# A nanobody against the DNA-binding domain of a bacterial methyltransferase-family protein

The target is a bacterial protein containing a methylated-DNA-[protein]-cysteine S-methyltransferase DNA-binding domain.

Target sequence: MNDFFEQVYAIVGKIPYGKVVSYGEISWMLGRPRSAREVGRAMRFCPEKLPCHRVVRADGSITGDSHAEVRKILLENEGITFLPGGRVDMKTHRWSG

The binder is a 126-residue nanobody that starts as: EVQLVESGGGLVQPGGSLRLSCAASGRLSNLFMMAWFRQAPGQEREFVAGILISDEVPLYADSVRGRFTNSRDNSKNTLYLQMNSLRAEDTAVYYCAAILSSGRGIGSIFNGEWYWGQGTLVTVSS

Predicted complex (target, then binder):
């Protein structure tokens, strides 16, 4: 497991209940503003004990077929609201760090 | 290779109660979540309630929170849904679902397998 993935997971572990961040925001927090794709790769192996579902795209979309519904279920259970069209209301729920 | 059998549906008056059961059998070693979904005529299937297996965290749709309670009997791999204060809009076929992870983390759930029961009808009517 490489050092970058561990740094991503450290950030993910700090995302508060009821808040979300984007892949790009995590890359910025790590001082690597062009590494959003690598953050996405790290999230594929995100430990189940971490709040991995709180990481979304910058526009609030949670793309994926049947598995997007699992993420939506988890987020809605935390009180996160979705805009018409199925995107997270990022203005309300974005974690500013 | 996972089988889910729902029971307990029926006809009930508004304000009444029902208890649904979902018995799970088969290969359950990677079971991540068990859940209830429902589908009313002409509508899309929607999430109702669920439970995360590892820490038994309950999850509820806002429309049923406070009225429905899920629980699980670990020794029998059975998920229950206690439905109280039933309303006409709760009328639907209720489906049990099991989500198995294929590995580690939330990404492995996105690649996991979903299994569904046959459904049990709940009708809330005067």
């Amino acid at each position: 497991m490489n050092d970058f993935f561990e740094q991503v997971y450290a950030i993910v572990g700090k995302i508060p209940y009821g808040k979300v961040v984007s892949y790009g925001e995590i890359s910025w927090m790590l001082g690597r503003p062009r590494s959003a794709r690598e953050v996405g790769r790290a999230m594929r192996f995100c430990p189940e004990k971490l709040p991995c579902h709180r990481v979304v795209r910058a526009d609030g979309s949670i793309t994926g077929d049947s598995h997007a519904e699992v993420r939506k279920i988890l987020l809605e259970n935390e009180g996160i609201t979705f805009l018409p069209g199925g995107r997270v209301d990022m203005k309300t729920h974005r974690w500013s760090g | 290779e996972v089988q889910l059998v729902e029971s307990g549906g029926g006809l009930v008056q508004p304000g009444g109660s029902l208890r649904l059961s979902c018995a799970a059998s088969g290969r359950l070693s990677n079971l991540f979540m068990m859940a209830w979904f429902r589908q009313a005529p002409g509508q899309e299937r929607e999430f109702v309630a669920g439970i995360l297996i590892s820490d038994e965290v309950p999850l509820y749709a806002d429309s049923v929170r406070g009225r429905f309670t899920n629980s699980r009997d670990n020794s029998k791999n059975t998920l229950y849904l206690q439905m109280n204060s039933l309303r006409a809009e709760d009328t639907a076929v209720y489906y049990c679902a099991a989500i198995l992870s294929s590995g580690r983390g939330i990404g492995s759930i996105f690649n996991g397998e979903w299994y569904w029961g046959q459904g049990t009808l709940v009708t809330v009517s005067s």

The site combines helices and loops, mainly along target residues 43–53 and 64–77. In the starting model, the binder's framework residues F37 and F47 rest on target E69 and I73, while binder L52 and L59 meet target L74. The binder's third complementarity-determining region (CDR3) makes backbone hydrogen bonds to target C46 and H67 and sets W114 against target V70.

Nothing here is measured: all structures and outcomes are computed predictions. Each candidate carries mutations in the binder and is compared with the running best, from which it is made.

## 1. L52K and L59Q

With L52K in CDR2 and L59Q in the framework, the modelled interface deteriorates. Both leucines lie against target L74, and L59 also meets target N77, whereas the candidate has no reliable placement. Polar side chains probably make poor partners for a leucine, although the two effects cannot be separated.

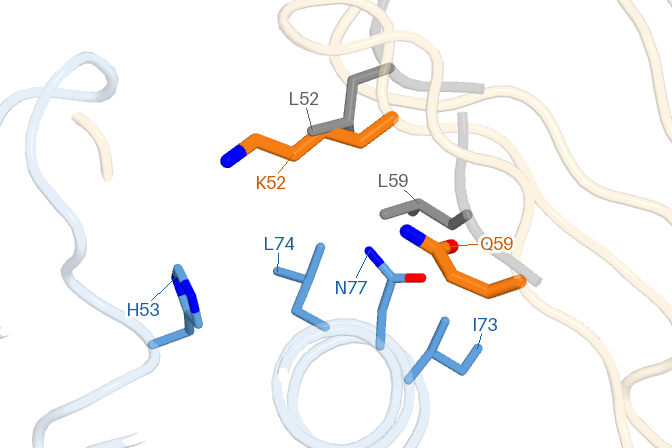
L52K and L59Q, with old side chains in gray, new ones in orange, and target H53, I73, L74 and N77 in blue. Dashes in these pictures mark polar contacts in a single prediction; some don't hold up in repeat predictions, and the text doesn't count them.

## 2. I106L

The CDR3 mutation I106L probably weakens the modelled interaction. The isoleucine only grazes target C46, C52 and L74, yet with leucine the binder's position becomes uncertain. The two residues differ in branching rather than size, so local shape may matter.

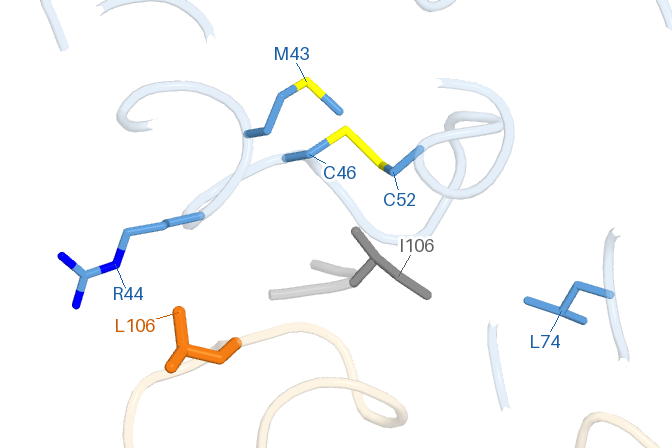
I106L laid onto the earlier design's pose, near target M43, R44, C46, C52 and L74.

## 3. L52A

L52A makes the modelled interaction weaker. Leucine reaches target L74, while the alanine candidate finds no convincing fit. A methyl group is presumably too short to preserve this hydrophobic contact, so nonpolar character alone seems insufficient.

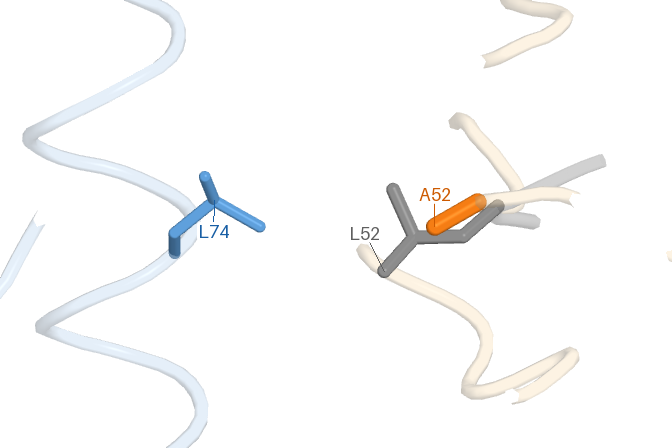
L52A beside target L74.

## 4. F110Y

F110Y, in CDR3, leaves the modelled interface essentially unchanged and is not kept. Tyrosine retains the backbone hydrogen bond and packing with target H67 but loses the contact with target R71. The added hydroxyl brings no evident benefit.

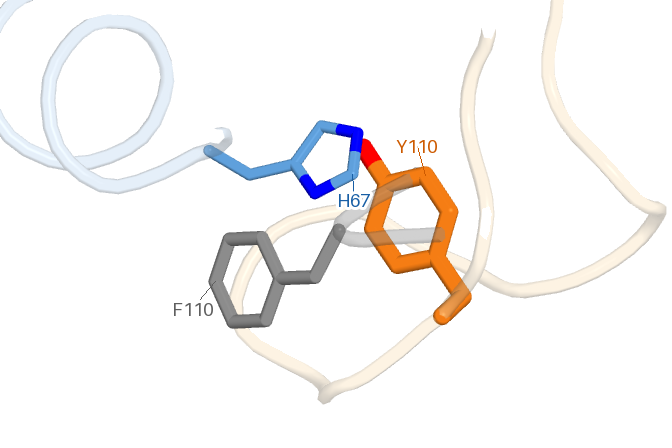
F110Y near target H67, with the old binder laid onto the new pose.

## 5. F32S

When CDR1 receives F32S, the modelled interface deteriorates. Phenylalanine scarcely reaches target V70, but without it the complex is no longer predicted with confidence. So light a contact does not explain the loss; the ring may support the binder's own loops.

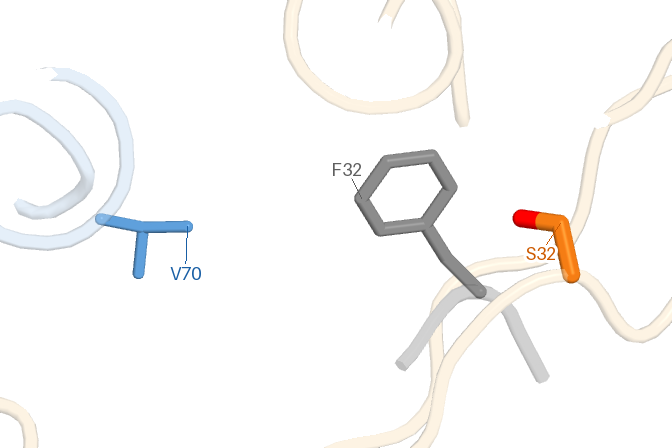
F32S beside target V70.

## 6. L59V

With L59V, the modelled interaction gets weaker. The framework leucine rests on target L74 and N77, and the valine candidate has no dependable pose. Valine is shorter and branches closer to the backbone, which may put that helix out of reach.

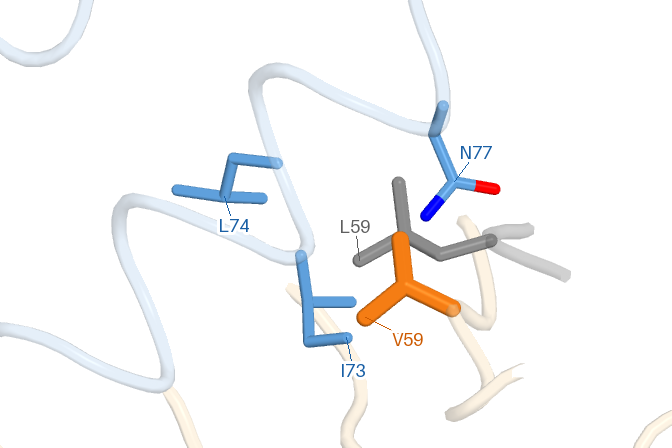
L59V with target I73, L74 and N77.

## 7. F32L

F32L weakens the modelled interaction. In place of a complex with a glancing contact to target V70, there is no clear docking arrangement. Since neither leucine nor serine substitutes, the ring's size or flat shape may be what counts.

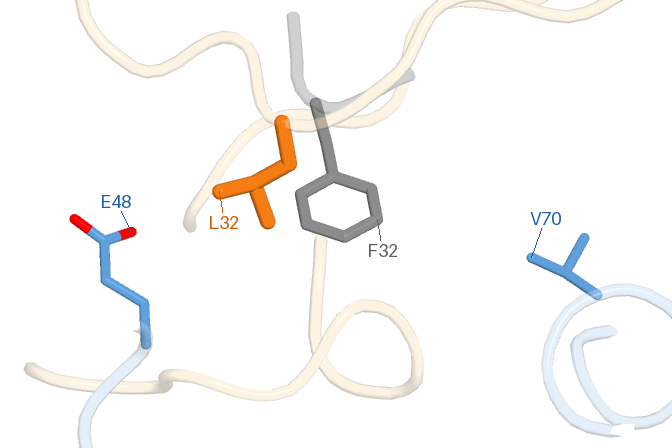
F32L with target E48 and V70.

## 8. L52G and G105I

Combining L52G with G105I in CDR3 makes the modelled interface deteriorate. Beforehand, L52 touches target L74 and G105 bonds backbone to backbone with target C46; afterwards, the binder cannot be placed reliably. Removing the leucine side chain, restricting the flexible glycine position, or both could be responsible.

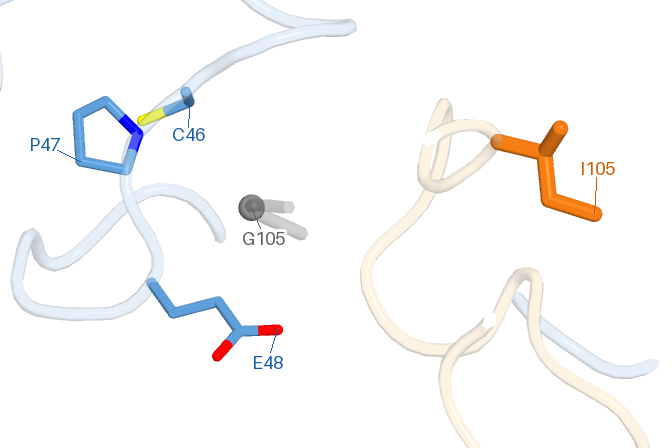
G105I laid onto the earlier design's pose, near target C46, P47 and E48.

## 9. G112S

With G112S in CDR3, the modelled interface improves, and this candidate replaces the starting design as the running best. Glycine's backbone hydrogen bond to target H67 gives way to a faint contact between serine and target S66, which hardly explains the gain.

Serine may instead favor a different loop conformation. In the new running best, binder I106 makes a backbone hydrogen bond with target C46, and binder F110 lies against target H53, V70 and R71.

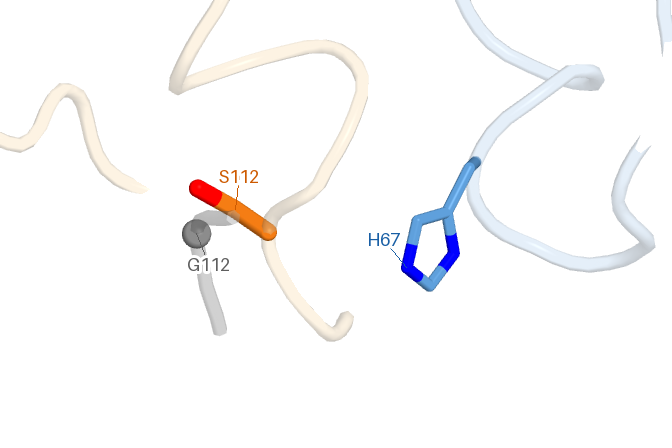
G112S beside target H67.

## 10. F110Q

After F110Q, the modelled interaction is about as strong as before. Phenylalanine's packing on target H53, V70 and R71 disappears, and glutamine finds no consistent partner. The contacts do not explain this tolerance, but it suggests that a well-packed residue need not be essential. F110 stays.

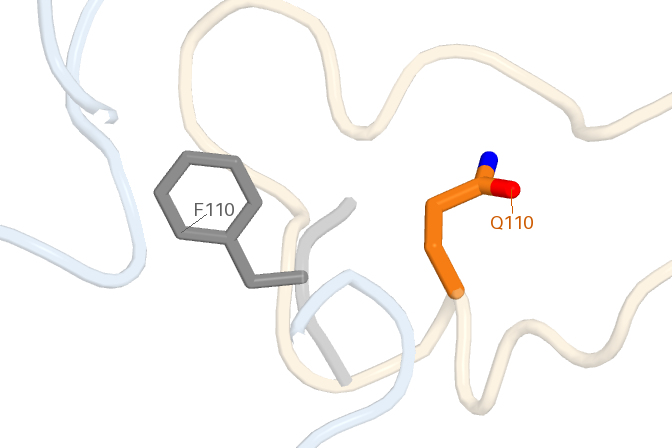
F110Q, with the old binder laid onto the new pose and no target residue near enough to draw.

## 11. I106Y

I106Y makes little difference to the modelled interface and is not carried forward. Tyrosine keeps the backbone bond to target C46 and the packing on target C46, E48 and C52, and extends to H53 and L74. Binder G107 also gains a backbone bond with target R44. The cost of accommodating a large ring may offset these additions.

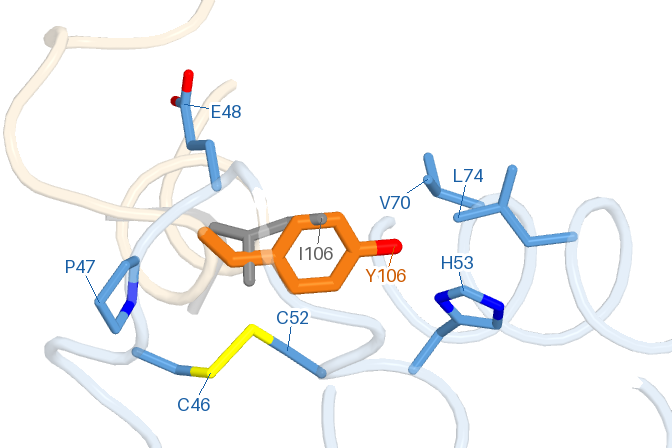
I106Y among target C46, P47, E48, C52, H53, V70 and L74.

## 12. L52Y

With L52Y, the modelled interaction gets far weaker. Leucine sits against target L74, whereas tyrosine leaves the binder without a credible pose. Taken with L52A, this suggests a space that alanine underfills and an aromatic ring overcrowds.

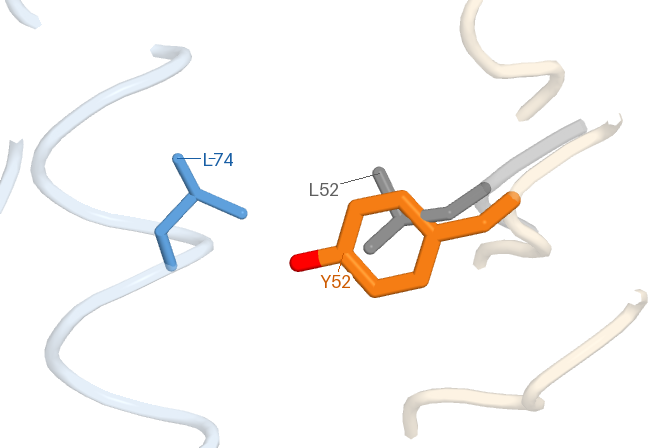
L52Y beside target L74.

## 13. L52I and N111T

L52I and the CDR3 mutation N111T together weaken the modelled interaction. The running best has L52 against target L74 and the N111 backbone bonded to target H67; the candidate's placement is unresolved. Both new residues branch next to the backbone, which could disturb packing or loop shape, but neither is tested alone.

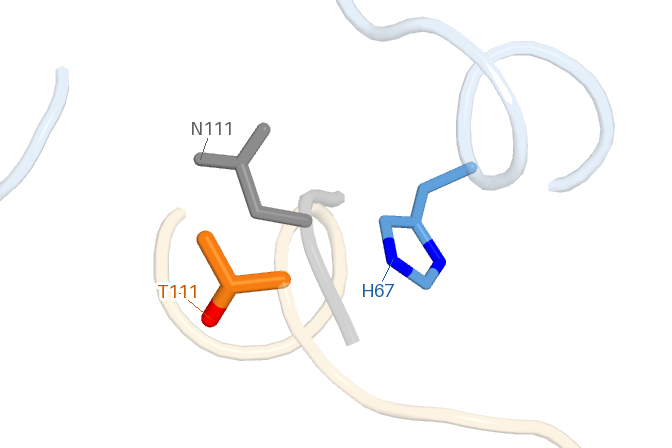
N111T beside target H67.

## 14. S108Y

S108Y, in CDR3, strengthens the modelled interaction and joins the running best. Serine only brushes target R44, while tyrosine lies against both R44 and F45. An aromatic ring plausibly suits this patch, since it can pair with arginine's flat charged group or with another ring.

Binder G107 gains a backbone bond with target R44. Meanwhile, binder L59 loses a contact with target I73, and binder Y60 loses its backbone bond to target N77.

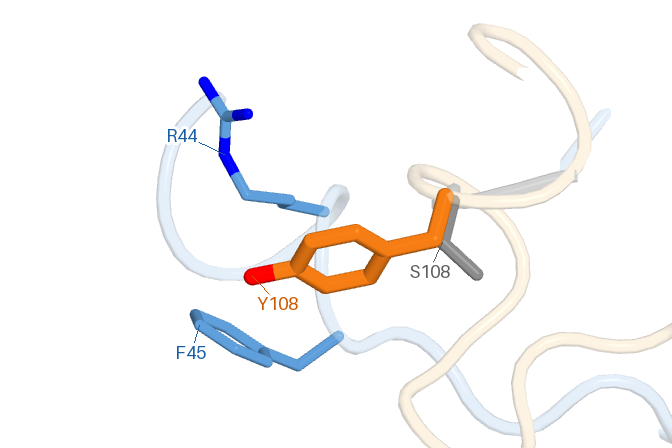
S108Y with target R44 and F45.

## 15. F32L

When F32L is made in the current running best, the modelled interface deteriorates sharply. Phenylalanine has only marginal contact with target E48 and V70, yet leucine again yields no trustworthy pose. The repeat supports a structural role for this ring that the CDR3 mutations do not replace.

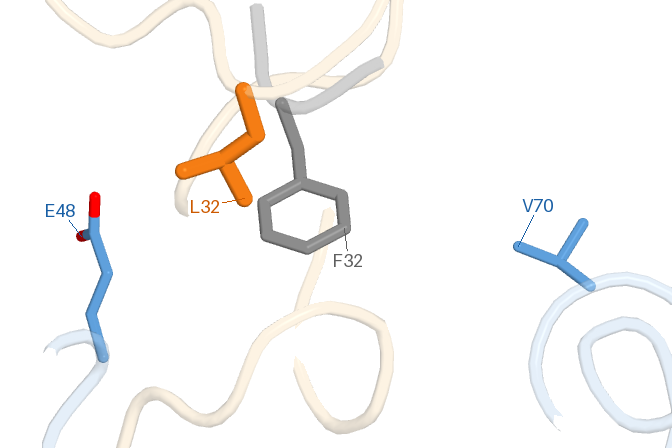
F32L near target E48 and V70.

## 16. S112I

With S112I, the modelled interaction gets weaker. Serine has no steady partner, whereas isoleucine packs against target H67 and the binder shifts. Binder R45 gains a salt bridge to target E69, binder Y60 regains its bond to target N77, and binder Y108 reaches target M43.

However, binder I106 loses its backbone bond to target C46 and its packing on C46 and C52. That attachment appears to be worth more than the new contacts, and S112 stays.

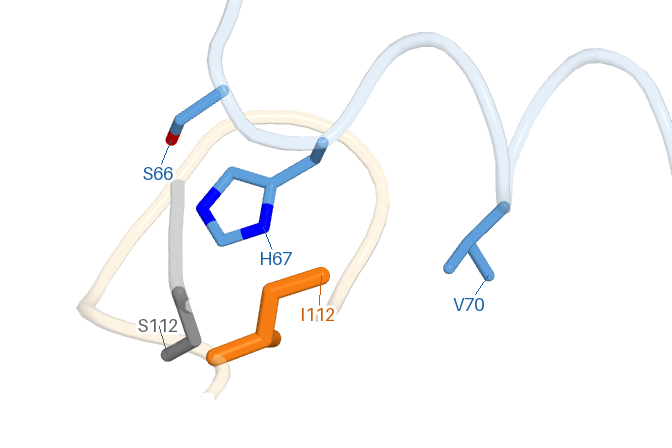
S112I with target S66, H67 and V70.

## 17. R104I and I106M

Pairing R104I with I106M in CDR3 improves the modelled interface, and both enter the running best. Arginine only skims target R44 and F45, while isoleucine settles against F45. Methionine keeps the backbone bond to target C46 and the packing on E48 and C52, though not on C46 itself.

Covering F45 and removing a positive charge near R44 could both help, as could methionine's flexibility. Neither mutation can be credited separately.

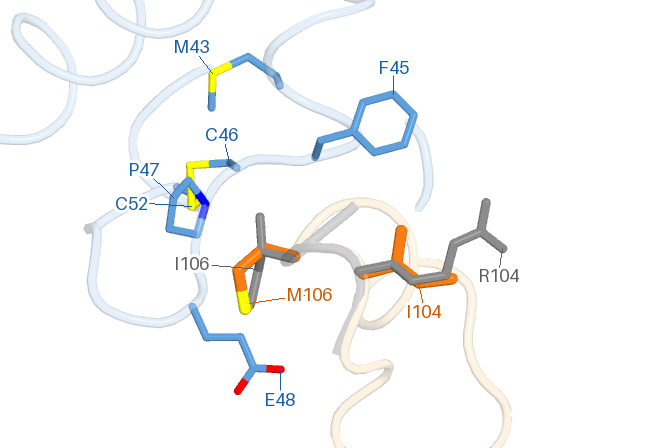
R104I and I106M with target M43, F45, C46, P47, E48 and C52.

## 18. L52M and I104T

With L52M and I104T, the modelled interface deteriorates. The packing of L52 on target L74 and of I104 on target F45 fades to light contact, although binder N111 gains a backbone bond to target H67. Looser hydrophobic packing is a likely cause, with each mutation's share unknown.

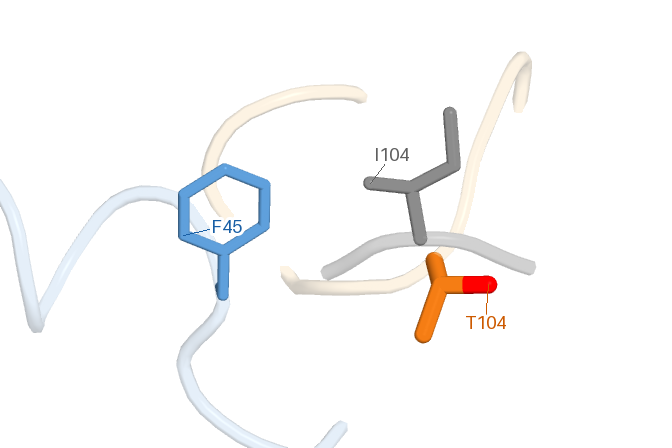
I104T beside target F45.

## What the predictions favor

The overall best is candidate 17, carrying R104I, I106M, S108Y and G112S. Its modelled interaction is far stronger than that of the starting design, and its interface is predicted with moderate confidence.

Final sequence: EVQLVESGGGLVQPGGSLRLSCAASGRLSNLFMMAWFRQAPGQEREFVAGILISDEVPLYADSVRGRFTNSRDNSKNTLYLQMNSLRAEDTAVYYCAAILSSGIGMGYIFNSEWYWGQGTLVTVSS

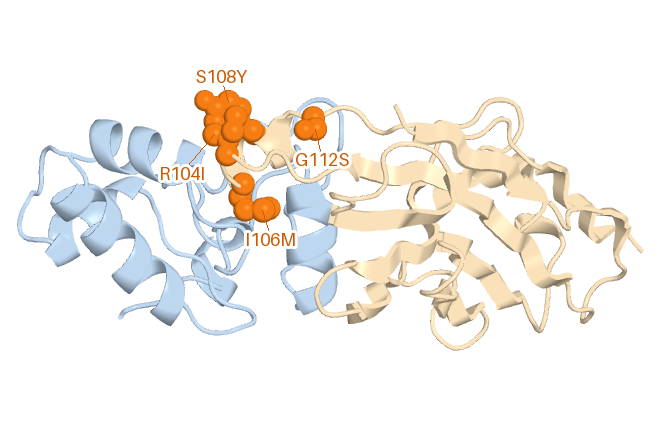
The final complex, with the target in pale blue, the binder in pale orange and side chains that differ from the start as orange spheres.

The predictions favor a CDR3 that lies along target residues 44–52. The backbones of binder M106 and G107 bond to target C46 and R44, and binder S101 makes a hydrogen bond to target E48. An aromatic residue at binder position 108 covers target R44 and F45, and nonpolar isoleucine and methionine at 104 and 106 are favored as a pair. At binder position 112, serine does better than glycine or isoleucine, possibly through loop shape.

Along target residues 70–77, the modelled partners are hydrophobic: binder W114 on V70, F47 on I73, L52 on L74 and L59 on N77. The first two are untested, but every candidate that replaces either leucine fares worse. Binder F32 is also preferred despite its slight contact, while position 110 tolerates tyrosine or glutamine.

The predictions argue against shrinking or enlarging binder L52, shortening L59, removing the ring of F32, or gaining contacts elsewhere at the expense of the attachment to target C46 and C52.